Editing a nanobody against a DUF5666 domain protein

The target is a DUF5666 domain-containing protein from a marine sediment metagenome, possibly just one domain of it: MGAIRKSVTKSITAENVFTDLIQVDKGDTGSISVSGTFVATVTLQRRLDGANWRDIESYTAQTEKDFEVGEGSEIRLGVKTGDYTSGTVEARLGI

The starting binder is a 120-residue nanobody: DVQLVESGGGLVQPGGSLRLSCAASGDILRPAFSGWYRQAPGKQRELVATITHGGTIDYADSVKGRFTISRDNAKNTVYLQMNSLRPEDTAVYYCNAFVLSRDGRLREYWGQGTLVTVSS

Predicted starting complex, target first:
């Protein structure tokens, strides 16, 4: 049932907080939005094995971009442990 | 578009060393993530090592201390130095990368793989 939700969002004010995962398949165009007023490192993560999240790219400022995967992937966006200082990050992933 | 080409695989005795290269060409504004995965016959593909644009490096536990990932951004090339090779390292090694394309999108690509055989 991976297509019911087409976007996930999170307002982040603490470390170790991420959006819900979103399934992105080959051929999909994903979208990333990082906004708000914050001091934090916001990290895009990918999981291929159902277990291990891997960092893809990190953002320290407001960011808008699209992405495409080379194979079906679980994706999330958030702030890792140790990466939050202050403010509110508004994180969004869509497909 | 972008192509990733692995090289450096081959046959080596246990305890030996190999260096794999992954050269990227095409529409690349900058790399964002690069990684090495491997797949042995009859097994699932597994992560070996990754490196991000910011320099964060991660290794599978099975290769820590023996393998080193590095990159040369001027050549858009990622390397995997494999030392103290064991028979269980035998696999096809695939590189992959997310790159920022000139249209502003982050895109993932996979290479074709290079075979590493470690046998006595």
């Amino acid at each position: 049932m991976g297509a019911i939700r087409k976007s996930v969002t999170k307002s982040i004010t603490a470390e170790n907080v991420f959006t819900d995962l979103i399934q992105v398949d080959k051929g999909d165009t994903g979208s990333i939005s990082v906004s708000g007023t914050f001091v934090a490192t916001v990290t895009l993560q990918r999981r291929l094995d159902g277990a291990n999240w891997r960092d893809i790219e990190s953002y320290t400022a407001q960011t808008e971009k699209d992405f495409e995967v080379g194979e079906g992937s679980e994706i999330r966006l958030g702030v890792k442990t140790g990466d939050y200082t202050s403010g509110t990050v508004e994180a969004r992933l869509g497909i | 578009d972008v192509q990733l080409v692995e090289s450096g695989g081959g046959l080596v005795q246990p305890g030996g060393s190999l260096r794999l290269s992954c050269a990227a060409s095409g529409d690349i504004l900058r790399p964002a993530f690069s990684g090495w995965y491997r797949q042995a016959p009859g097994k699932q593909r597994e992560l070996v090592a990754t490196i991000t644009h910011g320099g964060t490096i991660d290794y599978a536990d099975s290769v820590k201390g023996r393998f080193t990932i590095s990159r040369d951004n001027a050549k858009n090339t990622v390397y995997l130095q494999m030392n103290s090779l064991r028979p269980e390292d035998t696999a096809v090694y695939y590189c992959n990368a997310f790159v920022l394309s000139r249209d502003g999108r982050l895109r993932e690509y996979w290479g074709q793989g290079t075979l590493v055989t470690v046998s006595s």

The site centres on target strand residues Leu44, Arg46, Arg54 to Glu57, Tyr59 and Lys65 to Glu68, with loop residues Thr29, Leu48 and Val69 to Glu71 alongside. The binder's CDR3 runs along one strand, making backbone hydrogen bonds to target Asp66 and Glu68, while CDR1, CDR2 and the framework add packing and salt bridges. Residues are numbered sequentially along each chain, not by an antibody scheme.

All structures and outcomes here are computed, not measured. Every edit is to the binder, and each trial is built on and compared with the incumbent, the best design so far.

The first trial, Leu100Ile in CDR3, ranks better. Leucine only grazes target Lys65, and isoleucine brushes both Lys65 and Glu57. Such light contacts hardly explain the gain, though a side chain branched near the backbone may help hold the loop in shape. The variant becomes the incumbent.

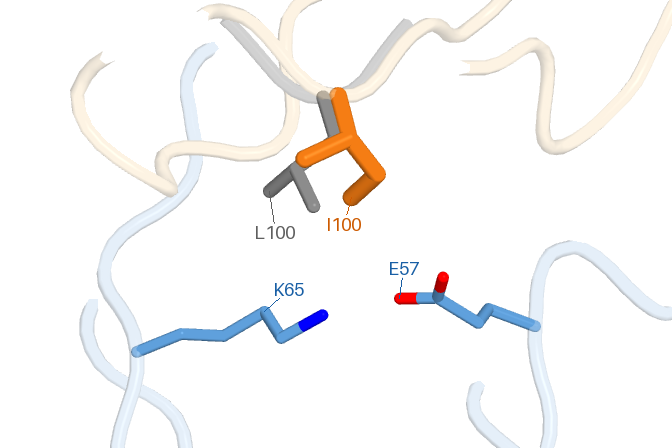
Leu100Ile beside target Glu57 and Lys65, with the old side chain gray, the new one orange and target residues blue, as in all the close-ups. Here and below, any dashes link polar atoms that lie close in one sampled model; the description keeps to bonds found in a majority of the models.

Thr52Ser + Arg107Lys, in CDR2 and CDR3, ranks worse and is dropped. Thr52 rests against target Asp55, which the smaller serine scarcely reaches. Lys107 still lies on target Glu68 but lacks arginine's salt bridge, and binder Arg105 loses its bridge to target Asp66. Lysine keeps the charge without the broad guanidinium group that pairs well with carboxylates, but either edit could be responsible.

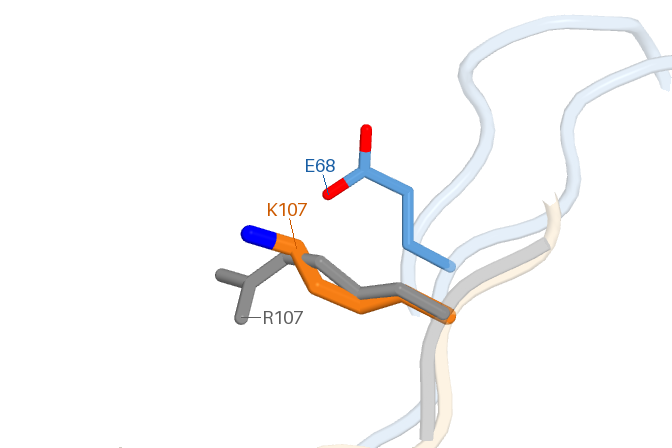
Arg107Lys next to target Glu68.

Phe98Asn in CDR3 is predicted to be severely damaging. The phenylalanine ring sits against target Arg46, Ile56 and Val69, and with asparagine the binder has no reliable modelled placement. A small polar amide is presumably a poor cover for this largely hydrophobic patch. Phe98 stays.

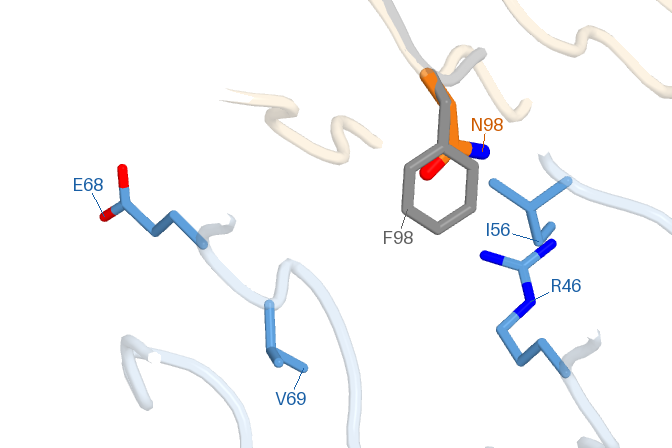
Phe98Asn among target Arg46, Ile56, Glu68 and Val69.

Ile100Pro ranks far worse and is discarded. The light contacts with target Glu57 and Lys65 vanish. In CDR1, binder Ala32 settles against Glu57, while Arg30 loses its salt bridge to that residue and moves away from Lys65. Proline restricts the backbone and removes an amide hydrogen, so it may distort CDR3 and disturb the neighbouring loop.

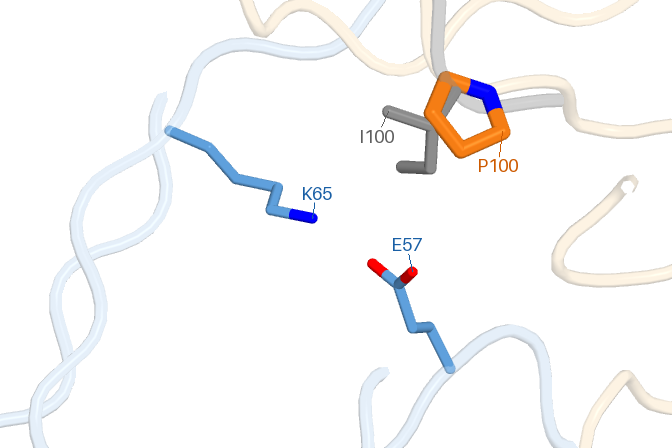
Ile100Pro near target Glu57 and Lys65.

Phe33Val + Thr52Leu, in CDR1 and CDR2, is superior by the score. Each position keeps its partner, with Val33 on target Ile56 and Leu52 on target Asp55. The new contacts arise elsewhere: binder Ala32 meets target Glu57, and binder Leu106 reaches Ile56. Removing a bulky ring may let the surfaces fit more closely, though the two edits cannot be credited separately. Both join Ile100 in the new incumbent.

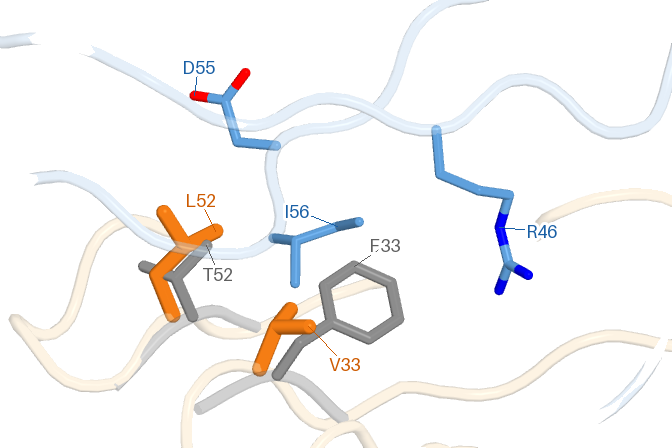
Phe33Val + Thr52Leu facing target Arg46, Asp55 and Ile56.

Glu108Asp in CDR3 brings a predicted loss. Aspartate keeps glutamate's salt bridge to target Arg46, its backbone pairing with Glu68, its packing on Val69 and Gly70, and its hydrogen bond to the Gly70 backbone. Nearby, however, binder Phe98 leaves target Val69 and binder Arg105 loses its bridge to Glu68. Binder Asn96 gains a hydrogen bond to Arg46, and Ile100 presses on target Lys65. The shorter acid may hold its partners only by shifting the loop, and Glu108 is retained.

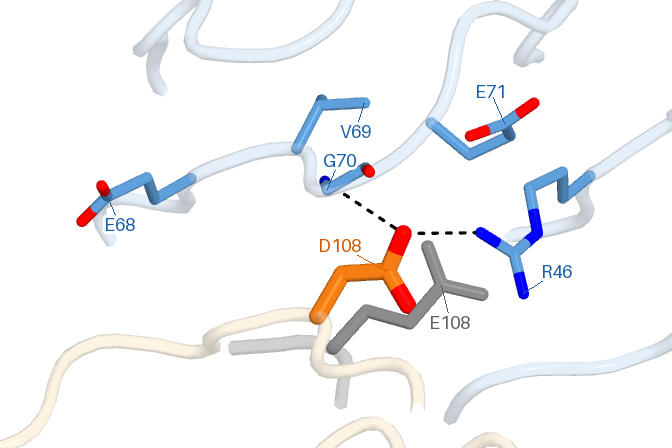
Glu108Asp with target Arg46 and Glu68 to Glu71.

His53Ala + Ile100Thr is predicted to be tolerated, ranking about level with the incumbent, which stays. Neither histidine nor alanine at CDR2 position 53 makes a lasting target contact. Threonine, branched like isoleucine, adds a hydrogen bond to target Lys65. Meanwhile the bridge from binder Arg30 to target Glu57 disappears, as does the contact between binder Leu106 and target Ile56, so the gain and losses may cancel.

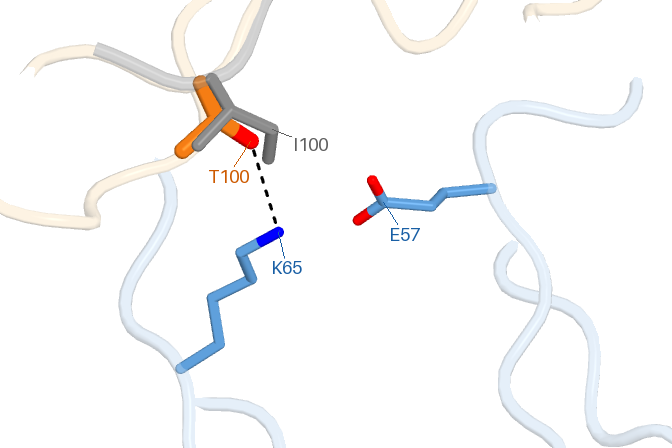
Ile100Thr near target Glu57 and Lys65.

Gly104Phe + Glu108Arg, both in CDR3, is far inferior by the score and is rejected. No dependable complex is modelled. Gly104 has only a glancing contact with target Lys65, but glycine may permit a turn that phenylalanine resists. At 108, a positive charge replaces the acid that pairs with target Arg46. Repulsion there is a plausible cause, though the pair of edits does not isolate it.

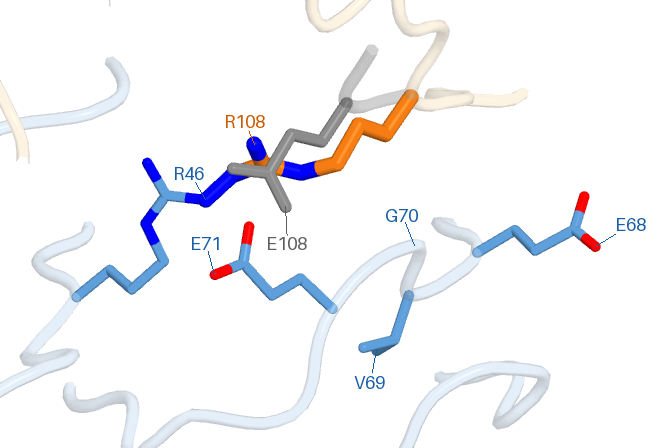
Glu108Arg with target Arg46 and Glu68 to Glu71.

Arg30Phe + Phe98Ile produces a large predicted loss and is set aside. Phe30 merely skims target Glu57, where arginine forms a salt bridge. Ile98 keeps target Ile56 but no longer reaches Arg46 or Val69, and framework Trp110 comes off target Gly70. New contacts from binder Asn96 to Arg46 and binder Leu106 to target Lys65 do not compensate. Position 98 may need a ring's breadth as well as hydrophobicity, although the edit at 30 could contribute.

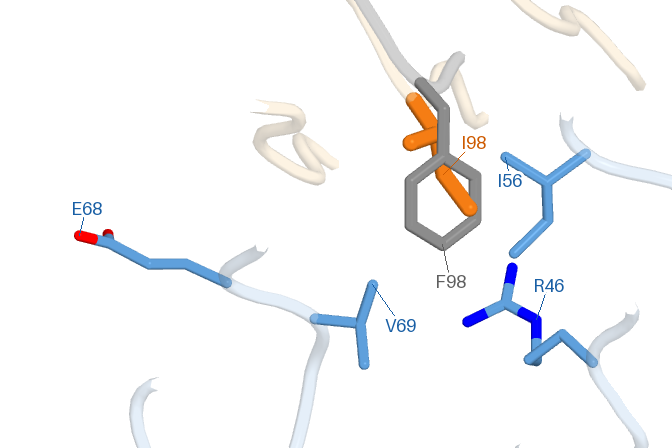
Phe98Ile among target Arg46, Ile56, Glu68 and Val69.

Phe98Asp + Arg105Tyr ranks much worse, and the incumbent stands. The binder's position on the target becomes uncertain. Aspartate puts a charge where the ring covers target Ile56 and Val69, while neutral tyrosine cannot reproduce the salt bridges from Arg105 to target Asp66 and Glu68. Given the result for asparagine, losing Phe98 could be enough by itself.

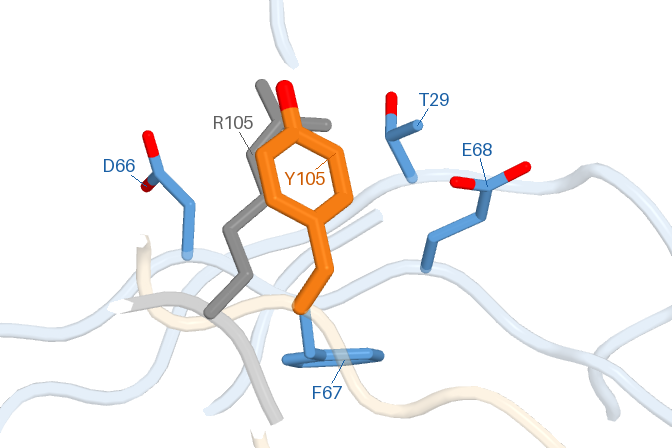
Arg105Tyr beside target Thr29, Asp66, Phe67 and Glu68.

Leu106Asn in CDR3 is predicted to be very harmful, leaving no trustworthy docked structure. Leu106 lies against target Ile56 and Phe67 while its backbone hydrogen bonds to Asp66 and Glu68. Asparagine is similar in size and could in principle make the same backbone bonds, which suggests that the hydrophobic side chain is needed to seat this stretch. Leucine stays.

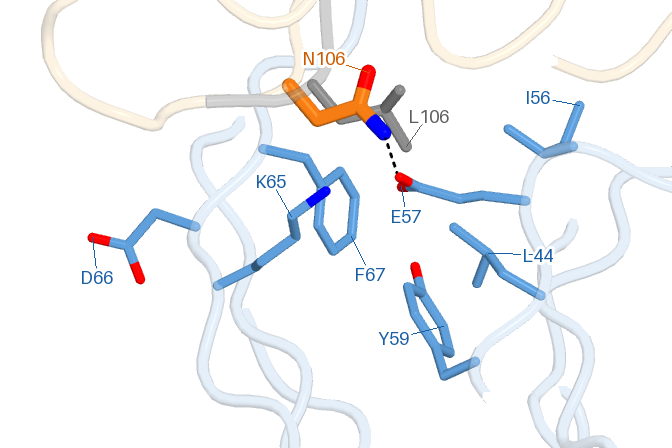
Leu106Asn with target Leu44, Ile56, Lys65, Asp66 and Phe67 among its neighbours.

Phe98Arg + Leu106Gly also ranks far below the incumbent and is discarded. Again the model cannot place the binder with confidence. Arginine brings a positive charge toward target Arg46, and glycine removes the side chain that meets target Ile56 and Phe67. Two hydrophobic contacts that converge on Ile56 go at once, and their shares of the loss cannot be separated.

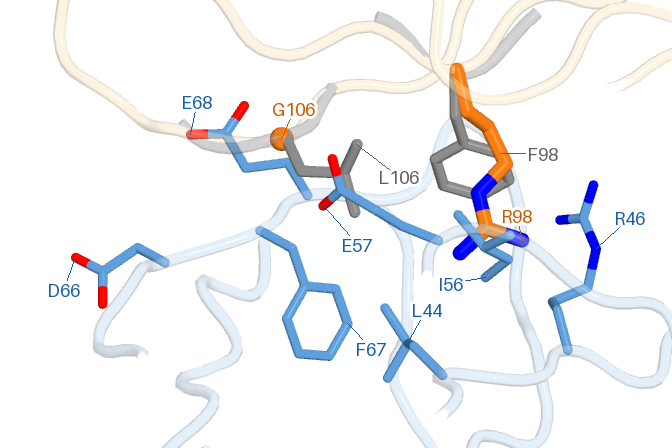
Phe98Arg + Leu106Gly, laid onto the incumbent's pose, near target Arg46, Ile56, Phe67 and Glu68.

Ala32Lys + Gly104Val, in CDR1 and CDR3, is predicted to be strongly damaging and is not kept. Lys32 preserves alanine's packing on target Glu57 and adds a salt bridge, but binder Arg30 loses its own bridge there, along with its unfavorable proximity to target Lys65. One bridge thus replaces another. Val104 gives up glycine's faint touch on Lys65. These changes seem too small for the result, and valine may strain a turn suited to glycine.

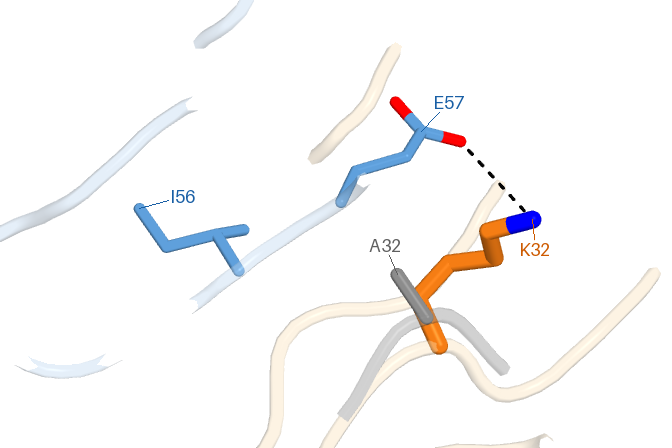
Ala32Lys next to target Ile56 and Glu57.

Arg30Ser + Val33Arg, both in CDR1, is inferior by the score and is dropped. Serine loses the bridge to target Glu57. Arg33 trades packing on target Ile56 for a hydrogen bond to the Asp55 backbone and brings its charge close to target Arg46. Binder Ala32, Phe98 and Leu106 also lose their respective contacts with target Glu57, Val69 and Ile56, suggesting a generally looser fit.

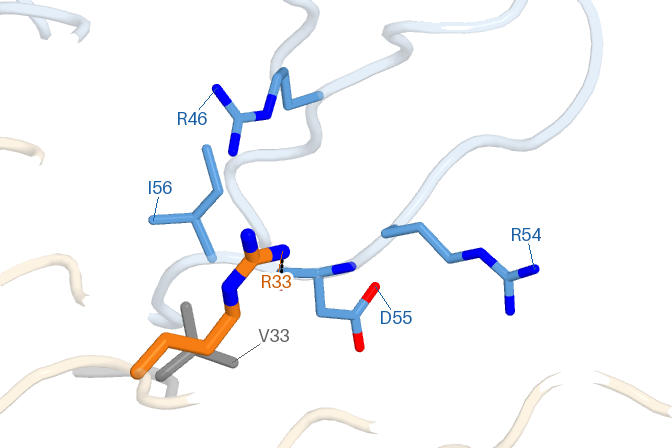
Val33Arg facing target Arg46, Arg54, Asp55 and Ile56.

Ile57Thr in CDR2 is predicted to be harmless, with essentially no change in rank. Neither side chain makes a persistent contact with the target, so the added polarity probably has little to act on. The incumbent keeps Ile57.

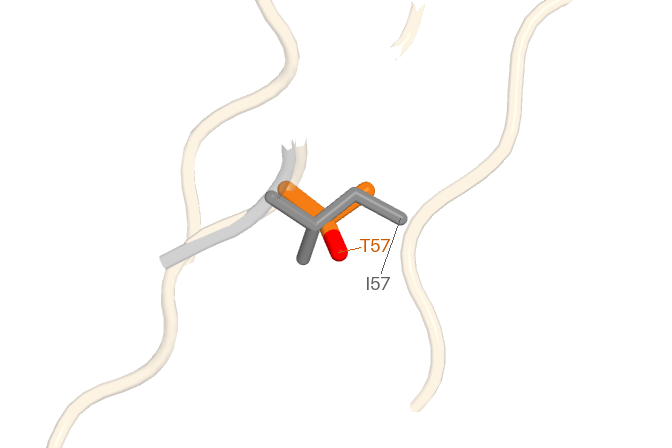
Ile57Thr, with no target residue close enough to be drawn.

Arg105Lys + Leu106Phe gives a large predicted loss and is rejected. Phe106 touches more of the target than leucine does, adding Leu44, Glu57 and Lys65 to Ile56 and Phe67. Yet it keeps the backbone pairing only with Glu68, losing that with Asp66. Lys105 holds no steady contact, so arginine's bridges to both acids are gone. The larger ring may push the strands apart, or lysine may fail to secure them. Either way, more contact need not mean a better design.

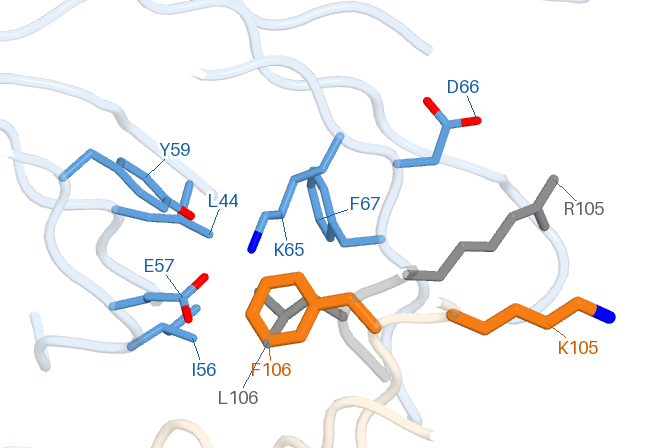
Arg105Lys + Leu106Phe near target Leu44, Ile56, Glu57, Lys65, Asp66 and Phe67.

Leu106Gln + Arg107Glu ranks far worse and is discarded, with no convincing bound arrangement. Glutamine offers a polar group to target Ile56 and Phe67, much as asparagine does. Glu107 replaces arginine's salt bridge to target Glu68 with a potential repulsion between acids. Either change could unseat CDR3.

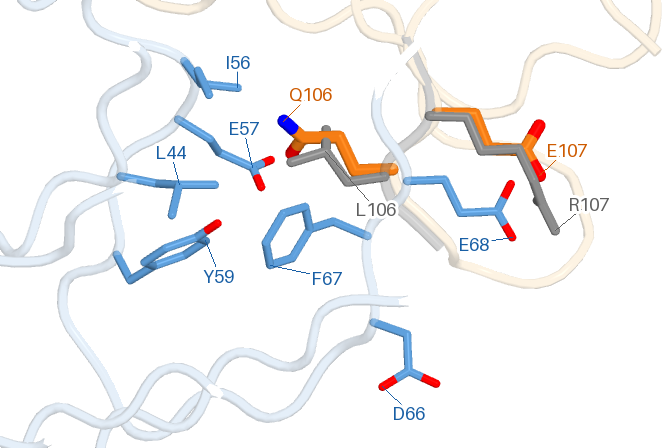
Leu106Gln + Arg107Glu, laid onto the incumbent's pose, near target Ile56, Asp66, Phe67 and Glu68.

Arg30Lys + Ala32Val is predicted to be harmful, and the incumbent holds. Lysine fails to keep arginine's bridge to target Glu57. Val32 touches target Ile56 as well as Glu57, but binder Phe98 slips off target Val69. The added bulk may nudge the interface out of place, though the edit at 30 could matter too.

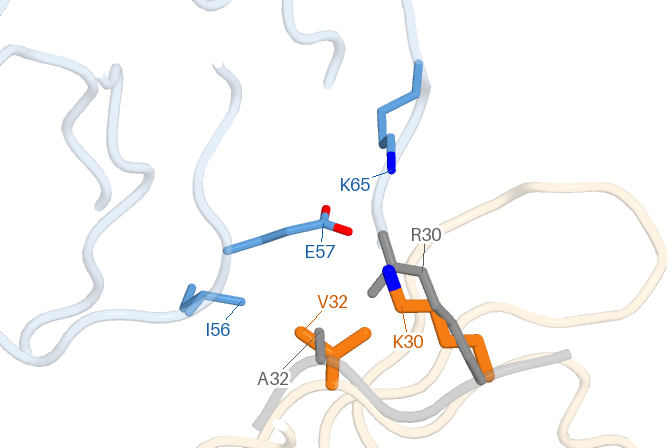
Arg30Lys + Ala32Val beside target Ile56, Glu57 and Lys65.

The best design overall carries Phe33Val + Thr52Leu + Leu100Ile. It ranks far better than the start, and its interface is predicted with confidence. Its sequence is: DVQLVESGGGLVQPGGSLRLSCAASGDILRPAVSGWYRQAPGKQRELVATILHGGTIDYADSVKGRFTISRDNAKNTVYLQMNSLRPEDTAVYYCNAFVISRDGRLREYWGQGTLVTVSS

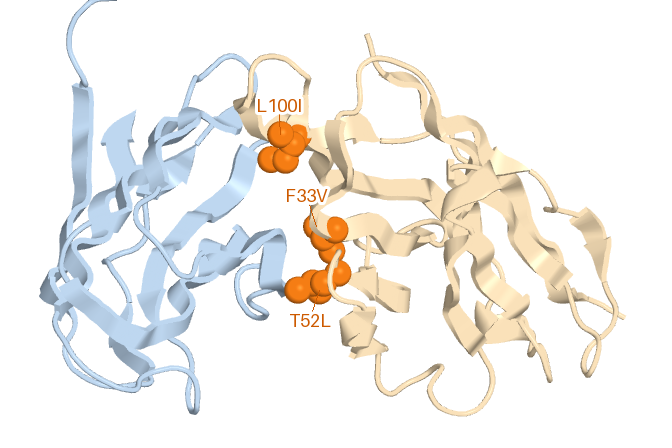
The whole final complex, with the target pale blue, the binder pale orange and the side chains that differ from the start as orange spheres.

For this target, the predictions favor a hydrophobic centre built on binder Phe98 and Leu106, covering target Ile56, Phe67 and Val69. Position 98 appears to want a broad aromatic ring and 106 a medium aliphatic side chain, and every variant replacing either ranks far worse. Around that centre, they favor backbone pairing with target Asp66 and Glu68, arginines at binder 105 and 107 for those acids, and glutamate at 108 for target Arg46.

At the edges, the predictions favor Val33 together with Leu52, isoleucine at 100 with threonine a possible alternative, and room for change at 53 and 57. Keeping binder Arg30, Ala32 and Gly104 is the cautious choice, since they are only ever edited in pairs. The framework contacts of Tyr37, Arg45, Leu47 and Trp110, and the bridge from binder Asp58 to target Arg54, remain untested. The changes to avoid, by these predictions, are polar residues in the hydrophobic centre, proline at 100 and a shorter acid at 108. Charge reversals and lysine in place of a bridging arginine also look risky, as does any new contact that comes at the expense of the strand pairing.